Engineer: The target is the glycine cleavage system H protein from Paenibacillus.

Target sequence: MDIPQELLYTPNHEWVRVDGSRATIGLTDYAQMEIGMIVFAELPEEGEELQAGDFLGIMESVTAETDVFMPLSGTIVSTNRELVKNSHYINRFPYGSGWLIQIEMNKPEELEALWSAEKYAEVFEERL

Starting nanobody, numbered sequentially along its chain: EVQLVESGGGLVQPGGSLTLSCAASGFTVSDATTAWYRQAPGKKRELVAGVSPSGYIRYMDSVKGRFTISRDNAKNSVYLQMNSLRAEDTAVYYCAAIFIGGLNPGYWGQGTLVTVSS

Predicted structure:
């Protein structure tokens, strides 16, 4: 499984890429494997203010719906519009074109609670 | 040890009401996102209602205006008030707690059966 070392992670399989005061949020390679082929993604609108733990969106596969949660408090500055027609980018390019939202962080101290790549791998990666 | 215990399920007529309770232990209920999910036989699990630590509340569309989620921090509990019940609300209802960081992945209760039948 691919777990980029520069990202932060949640126990619910969200990844976070920090760039100054902004953060980009997506689902991990592990998450997309567990969910299966995503046929629809419901995401928040730009301008919404959400807090850490709030419902961010829903990933719909053929068999199930999977909830996605805000890793950090922030204002939605961008939603990945490519996912409207290309929801499979979440499966194929989870750390690239499969990103979900970008936020302006309201409480950057919340980053301290997120997991490193090493911690995430320790919890979820199968023994080789 | 984190535990979630659901109660309040039962048999009710269409149009009736029930209150489900979820008693949490091993964590402070306001520190997690707490949600009610349901699953009917042969159907996929679906979110019914949830409340985040900030108090953000989400309902599935078919229950809006009929169901109310609430959290009682003093009792470390979450409730689902279900009004105007319909046959399609028949399911096992599960309470779940979701943590964003610092703790292990989310936890689920054992479920409580709600049957809506005349």
């Amino acid at each position: 499984m691919d777990i980029p070392q520069e990202l932060l992670y949640t126990p619910n399989h969200e990844w976070v890429r920090v760039d100054g005061s902004r953060a980009t949020i997506g689902l991990t390679d592990y998450a997309q494997m567990e969910i299966g082929m995503i046929v629809f993604a419901e995401l928040p609108e730009e301008g919404e203010e959400l807090q850490a733990g709030d419902f961010l969106g829903i990933m719909e596969s053929v068999t199930a719906e999977t909830d996605v949660f805000m890793p950090l408090s922030g204002t939605i500055v961008s939603t990945n519009r490519e996912l409207v027609k290309n929801s499979h980018y979440i499966n194929r390019f989870p750390y690239g074109s499969g990103w979900l939202i970008q936020i302006e962080m309201n409480k950057p101290e919340e980053l301290e609670a997120l997991w490193s790549a090493e911690k995430y791998a320790e919890v979820f990666e199968e023994r080789l | 040890e984190v535990q979630l215990v659901e109660s309040g399920g039962g048999l009710v007529q269409p149009g009736g009401s029930l209150t489900l309770s979820c008693a949490a232990s091993g964590f402070t209920v306001s520190d997690a996102t707490t949600a009610w999910y349901r699953q009917a036989p042969g159907k996929k699990r679906e979110l019914v209602a949830g409340v985040s630590p900030s108090g953000y509340i989400r309902y599935m569309d078919s229950v809006k205006g009929r169901f109310t989620i609430s959290r009682d921090n003093a009792k470390n509990s979450v409730y689902l008030q279900m009004n105007s019940l319909r046959a399609e609300d028949t399911a096992v209802y599960y309470c779940a707690a979701i943590f964003i960081g610092g703790l292990n992945p989310g936890y689920w209760g054992q479920g409580t059966l709600v049957t809506v039948s005349s």

Analyst: All structures and outcomes here are computed predictions about the interface, not measurements.

Engineer: The first round changes the binder's G to I at position 102, in CDR3. What happens?

Analyst: G102 only grazes the target's A113 and W115. The substitution is predicted to weaken binding greatly, and no reliable binding pose emerges. The loop may need glycine's flexibility, or it may lack room for a branched side chain.

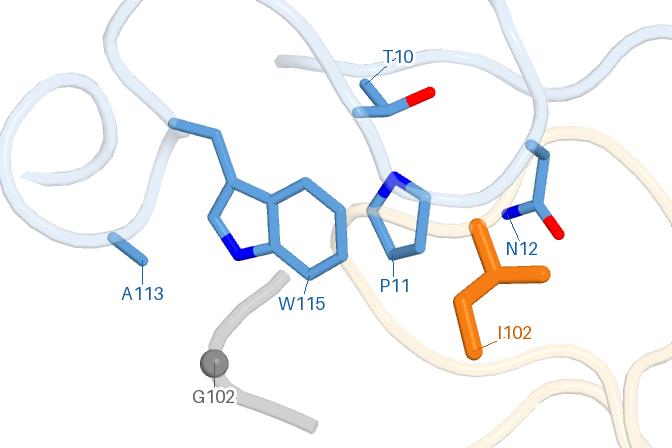
G to I at position 102, overlaid on the earlier pose, with the old side chain gray, the new one orange and target T10, P11, N12, A113 and W115 blue. In every panel, a dashed line is a polar contact in that particular model; the text counts only contacts that most of the models share.

Engineer: What about L to S at position 103?

Analyst: L103 lightly brushes the target's P11 and W115. With serine, the modelled interaction gets stronger, making this the best design so far. S103 itself only skims target K119, but the backbone of binder G102 gains a hydrogen bond to target W115. A smaller, polar residue probably lets the neighboring backbone settle against the target.

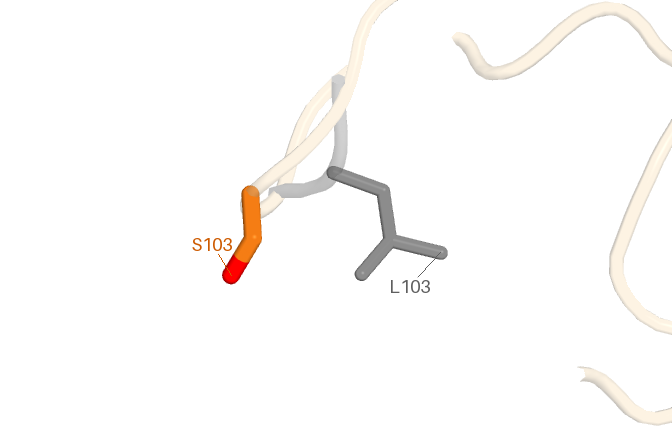
L to S at position 103, with no target residue near enough to draw.

Engineer: Keeping S103, how does A to Y at position 35 fare?

Analyst: A35, in CDR1, has no consistent contact with the target. This variant is expected to be a much weaker binder, and its placement is uncertain. Tyrosine's ring may crowd the interface or the nanobody's own side chains.

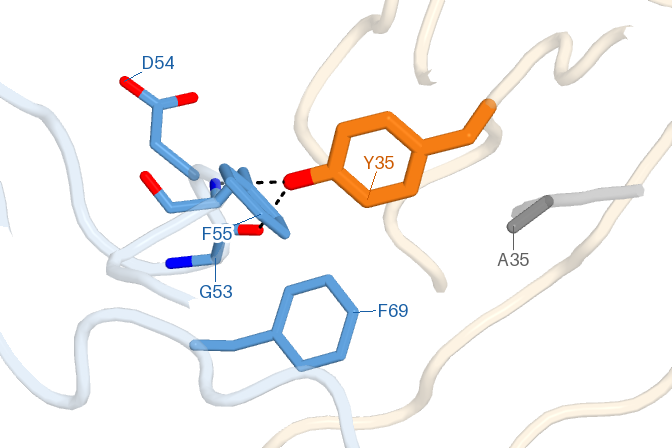
A to Y at position 35, with target G53, D54, F55 and F69.

Engineer: And A to R at position 35?

Analyst: Replacing that same noncontacting alanine with arginine is predicted to weaken binding sharply, again without a dependable pose. Both an aromatic and a flexible, charged side chain do badly, which suggests that size is the problem. A35 stays.

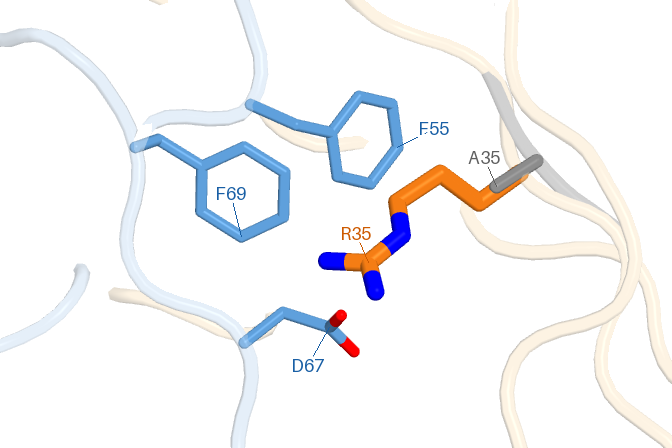
A to R at position 35, overlaid on the earlier pose, with target F55, D67 and F69.

Engineer: What does G to F at position 50 do?

Analyst: G50, in CDR2, makes faint contact with target F55. The modelled interaction gets far weaker, with no trustworthy arrangement of the complex. Two phenylalanines can stack, but here the target's ring probably already occupies the available space.

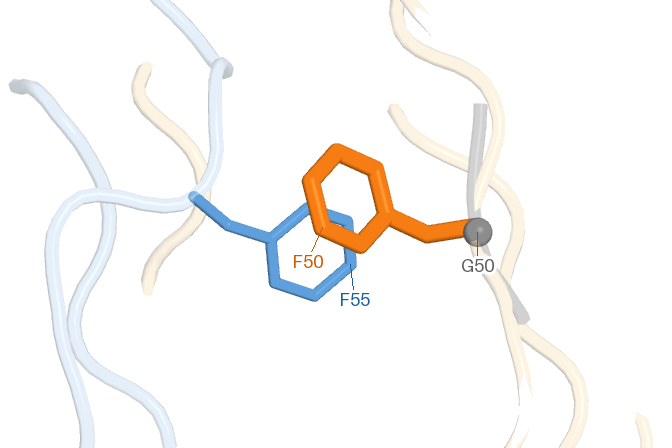
G to F at position 50, overlaid on the earlier pose, with target F55.

Engineer: Back in CDR3, how about S to W at position 103?

Analyst: S103 just reaches target K119. Tryptophan is predicted to weaken binding severely. It lies against the target's H13, A31, E34, I35, T66 and V68, but the nanobody shifts. The CDR3 backbone gains hydrogen bonds to target N12 and E14, while binder G102 loses its bond to W115 and binder T33 leaves F55. The new contacts apparently cannot make up for the displacement, so serine stays.

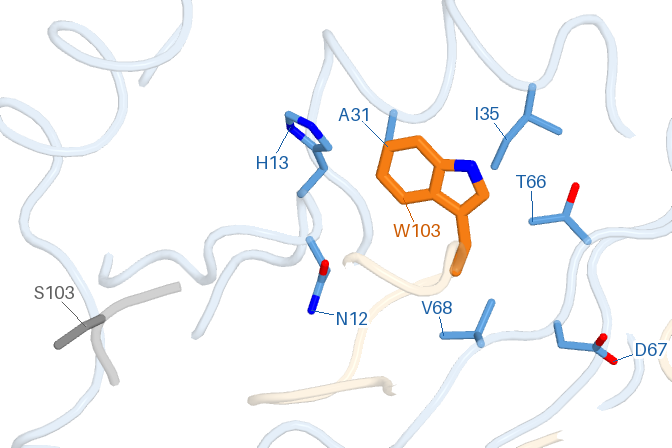
S to W at position 103, with the old binder overlaid on the new pose beside target H13, A31, I35, T66 and V68.

Engineer: What comes of G to S at position 50?

Analyst: The glycine sits at the edge of target F55, and serine leaves predicted binding about the same. S50 grazes target F55 and F69. Binder K44 gains a salt bridge to target E60 and a hydrogen bond to the V62 backbone, while binder T33 loses its packing with F55. The position seems to tolerate a small side chain without benefiting, and G50 is retained.

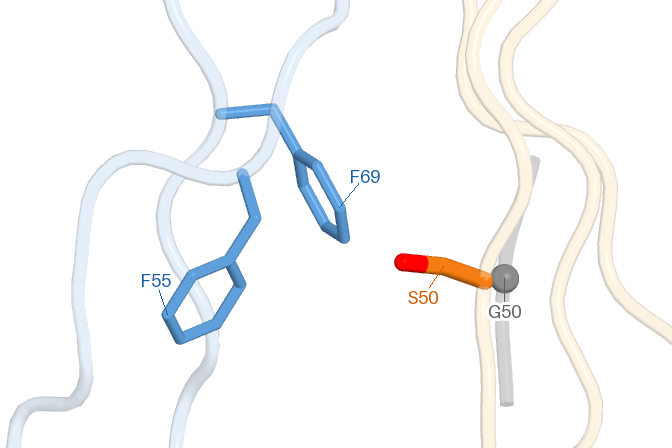
G to S at position 50, with target F55 and F69.

Engineer: How does T to Y at position 33 turn out?

Analyst: T33, in CDR1, hydrogen-bonds to the backbone of target G53 and rests against F55 and F69. The tyrosine variant is expected to be a far weaker binder and has no convincing pose. Threonine offers a hydroxyl and a methyl close to the backbone. Tyrosine carries its hydroxyl much farther out, probably too far for this snug site.

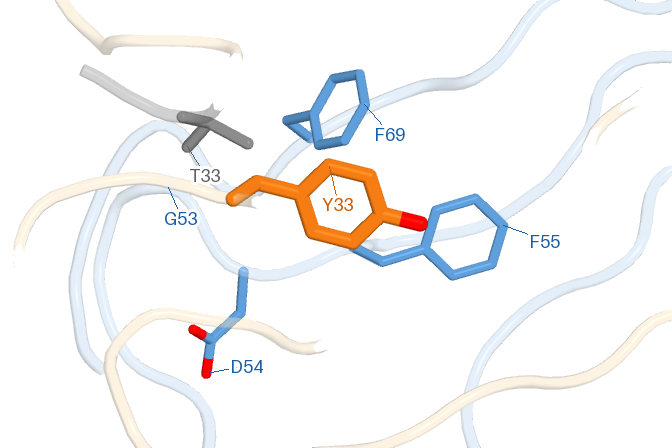
T to Y at position 33, with target G53, D54, F55 and F69.

Engineer: And G to H at position 101?

Analyst: G101 has only glancing contact with the target's P11, A113 and W115. Histidine is predicted to strengthen binding and joins S103 in the best design so far. It hydrogen-bonds to the backbone of target P71 and lies against E110 and A113. Binder I98 gains packing with target N12, and I100 with F69, although binder F99 loses its backbone bond to N12. The polar ring likely fills unused space and anchors the loop.

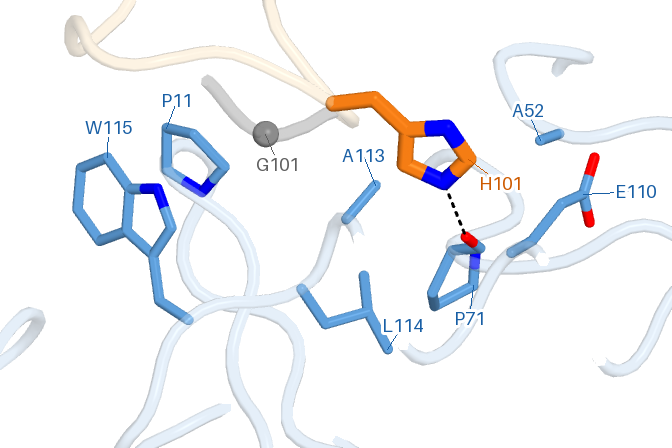
G to H at position 101, with target P11, P71, E110, A113 and W115.

Engineer: From there, what about S to N at position 54?

Analyst: S54, in CDR2, touches target Q51 and hydrogen-bonds to D54. The modelled interaction gets weaker. N54 only brushes Q51 and lacks the bond to the aspartate. Asparagine can donate hydrogen bonds too, but serine's shorter reach seems to fit the geometry better.

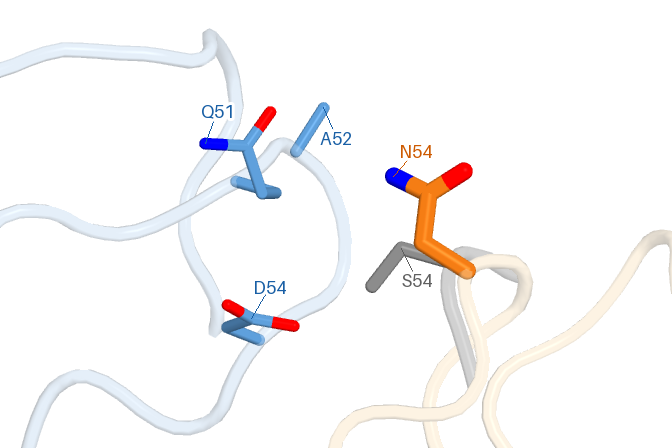
S to N at position 54, with target Q51, A52 and D54.

Engineer: What happens with R to K at position 58?

Analyst: R58, also in CDR2, forms a salt bridge with target E42 and leans on F55. The lysine variant is expected to be a stronger binder, so it is carried forward. K58 keeps the F55 contact but lacks the salt bridge, and the contacts do not explain the improvement.

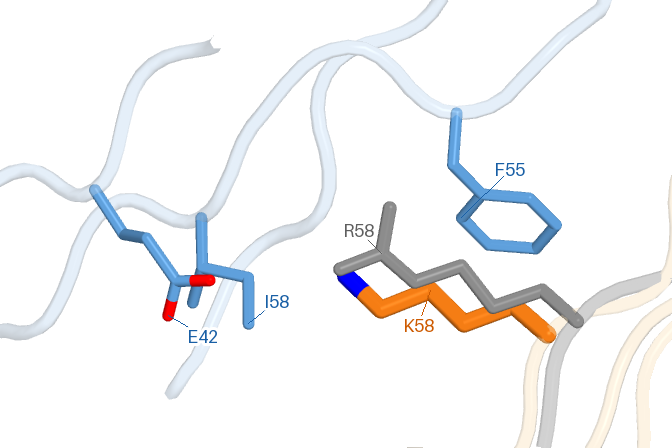
R to K at position 58, with target E42, F55 and I58.

Engineer: With K58 in place, how does H to L at position 101 compare?

Analyst: H101 bonds to the target's P71 backbone and sits against E110 and A113. Leucine is predicted to weaken binding substantially. It keeps only the A113 contact. Binder F99 regains its backbone bond to target N12, but binder I98, G102 and P105 lose their respective contacts with N12, W115 and F124. Leucine's side chain cannot hydrogen-bond, and losing that anchor plausibly unsettles the whole loop.

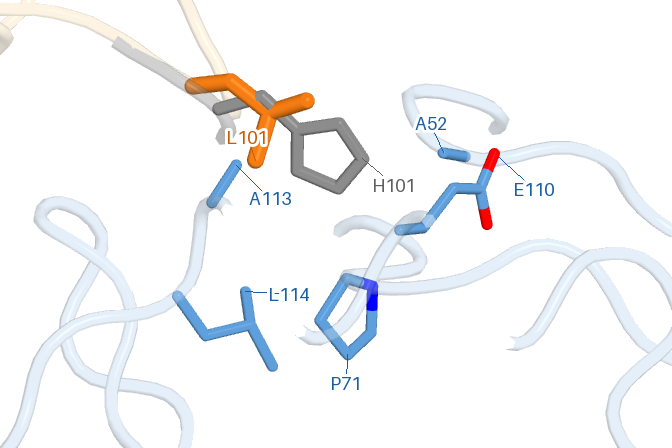
H to L at position 101, with target A52, P71, E110, A113 and L114.

Engineer: Next door, what about I to W at position 100?

Analyst: I100 nestles against the target's G53, F69 and P71. With tryptophan, the modelled interaction gets much weaker. W100 touches target A52, G53 and P71 but misses F69. Packing also disappears between binder Y37 and target D67, P53 and G53, and I98 and N12. The large ring may prop the surfaces apart.

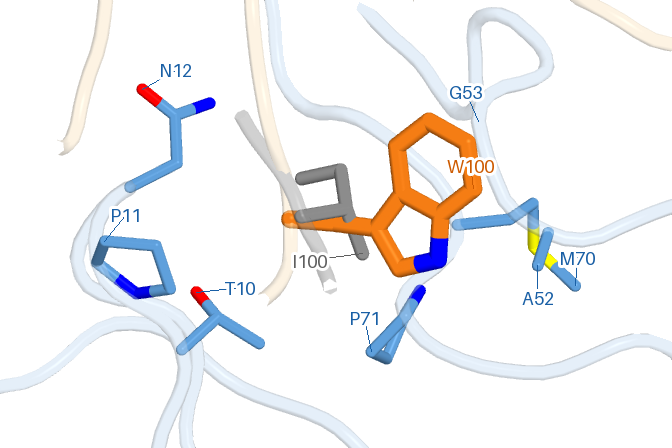
I to W at position 100, with target N12, A52, G53 and P71.

Engineer: And I to A at position 100?

Analyst: The isoleucine starts from the same contacts with target G53, F69 and P71. Alanine is also predicted to weaken binding greatly. A100 packs only against target A52. Binder F99 recovers its backbone bond to N12, but binder I98 parts from N12 and P105 from F124. Together, these rounds suggest that the site needs a medium-sized hydrophobic residue, and I100 stays.

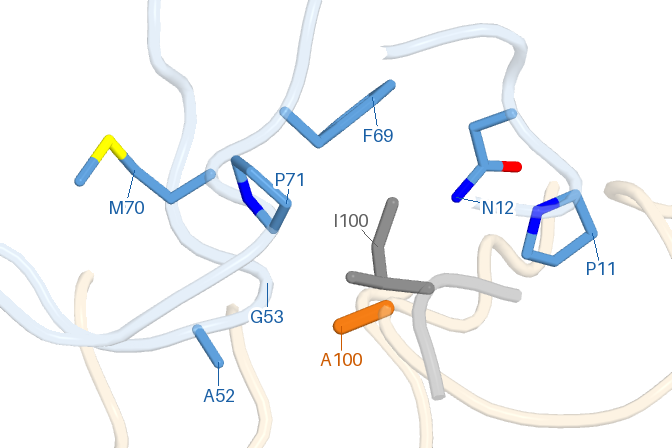
I to A at position 100, with target A52, G53, F69 and P71.

Engineer: What does G to Y at position 102 give?

Analyst: G102 now has its backbone hydrogen bond to target W115. The variant is expected to be a much weaker binder. Y102 lacks that bond and merely skims target P11. Binder F99 regains its bond to N12, while binder P53, I98 and I100 lose packing with target G53, N12 and F69, respectively. As with isoleucine here, a bulky side chain probably distorts the loop.

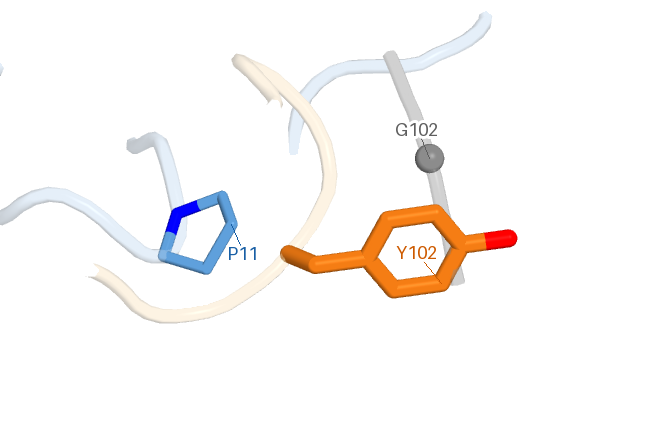
G to Y at position 102, with the old binder overlaid on the new pose beside target P11.

Engineer: How about P to L at position 105?

Analyst: P105, in CDR3, rests on target F124. The modelled interaction gets stronger, and L105 enters the best design so far. Leucine meets the adjacent V123 instead, while binder I100 gives up its contact with target G53. A longer, more flexible hydrophobic side chain may suit this target helix better, and removing proline may also relax the backbone.

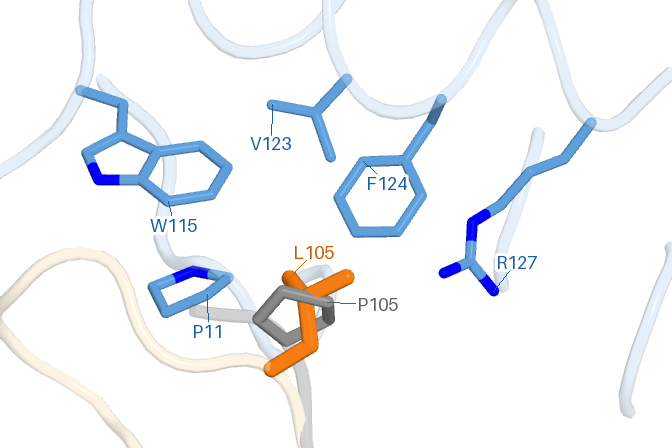
P to L at position 105, with target P11, W115, V123, F124 and R127.

Engineer: What about F to I at position 99?

Analyst: F99 has only marginal contact with target P11 and N12. Isoleucine is predicted to weaken binding sharply, leaving no reliable pose, so phenylalanine stays. Those light contacts do not explain such a loss, though the ring might support the shape of CDR3.

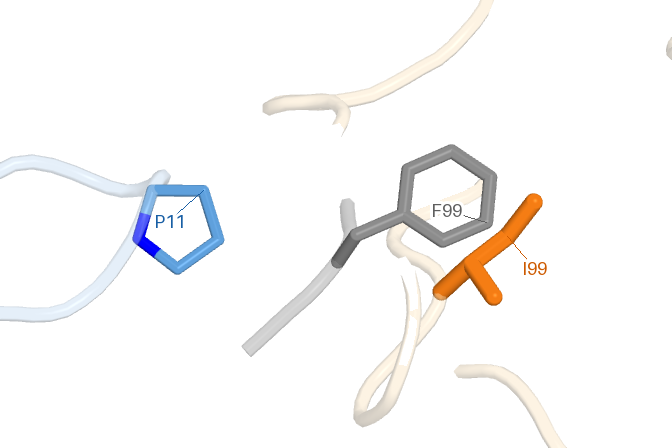
F to I at position 99, with target P11.

Engineer: Which design is best overall?

Analyst: It combines R to K at position 58, G to H at position 101, L to S at position 103 and P to L at position 105. It is expected to be a far stronger binder than the starting nanobody, and its interface is predicted with confidence.

Its sequence: EVQLVESGGGLVQPGGSLTLSCAASGFTVSDATTAWYRQAPGKKRELVAGVSPSGYIKYMDSVKGRFTISRDNAKNSVYLQMNSLRAEDTAVYYCAAIFIHGSNLGYWGQGTLVTVSS

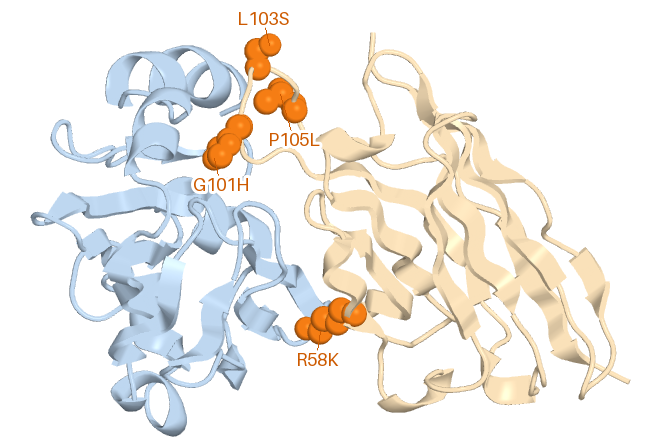
The whole final complex, with the target pale blue, the binder pale orange and side chains that differ from the start as orange spheres.

Engineer: What does this target want from a binder?

Analyst: The predictions favor a close fit around the target's F55, F69 and P71. The binder supplies compact, hydroxyl-bearing T33, medium-sized hydrophobic I100, and H101, whose ring both packs and hydrogen-bonds. Glycine at 102 and a small polar residue at 103 appear to let the backbone reach target W115, while leucine at 105 meets V123. In CDR2, the predictions prefer a short hydrogen-bond donor at 54, facing target D54, and lysine over arginine at 58.

The binder's framework also takes part, with Y37 bonding to target D67, K44 pairing with E60 and L47 covering F55. Binder S52 and Y56 both meet target D54, though no substitution tests any of these residues.

The predictions argue against bulk at binder positions 33, 35, 50, 102 and 103, against a much larger or smaller residue at 100, and against trading H101 for leucine or F99 for isoleucine. Even a position that hardly contacts the target may have little room for change.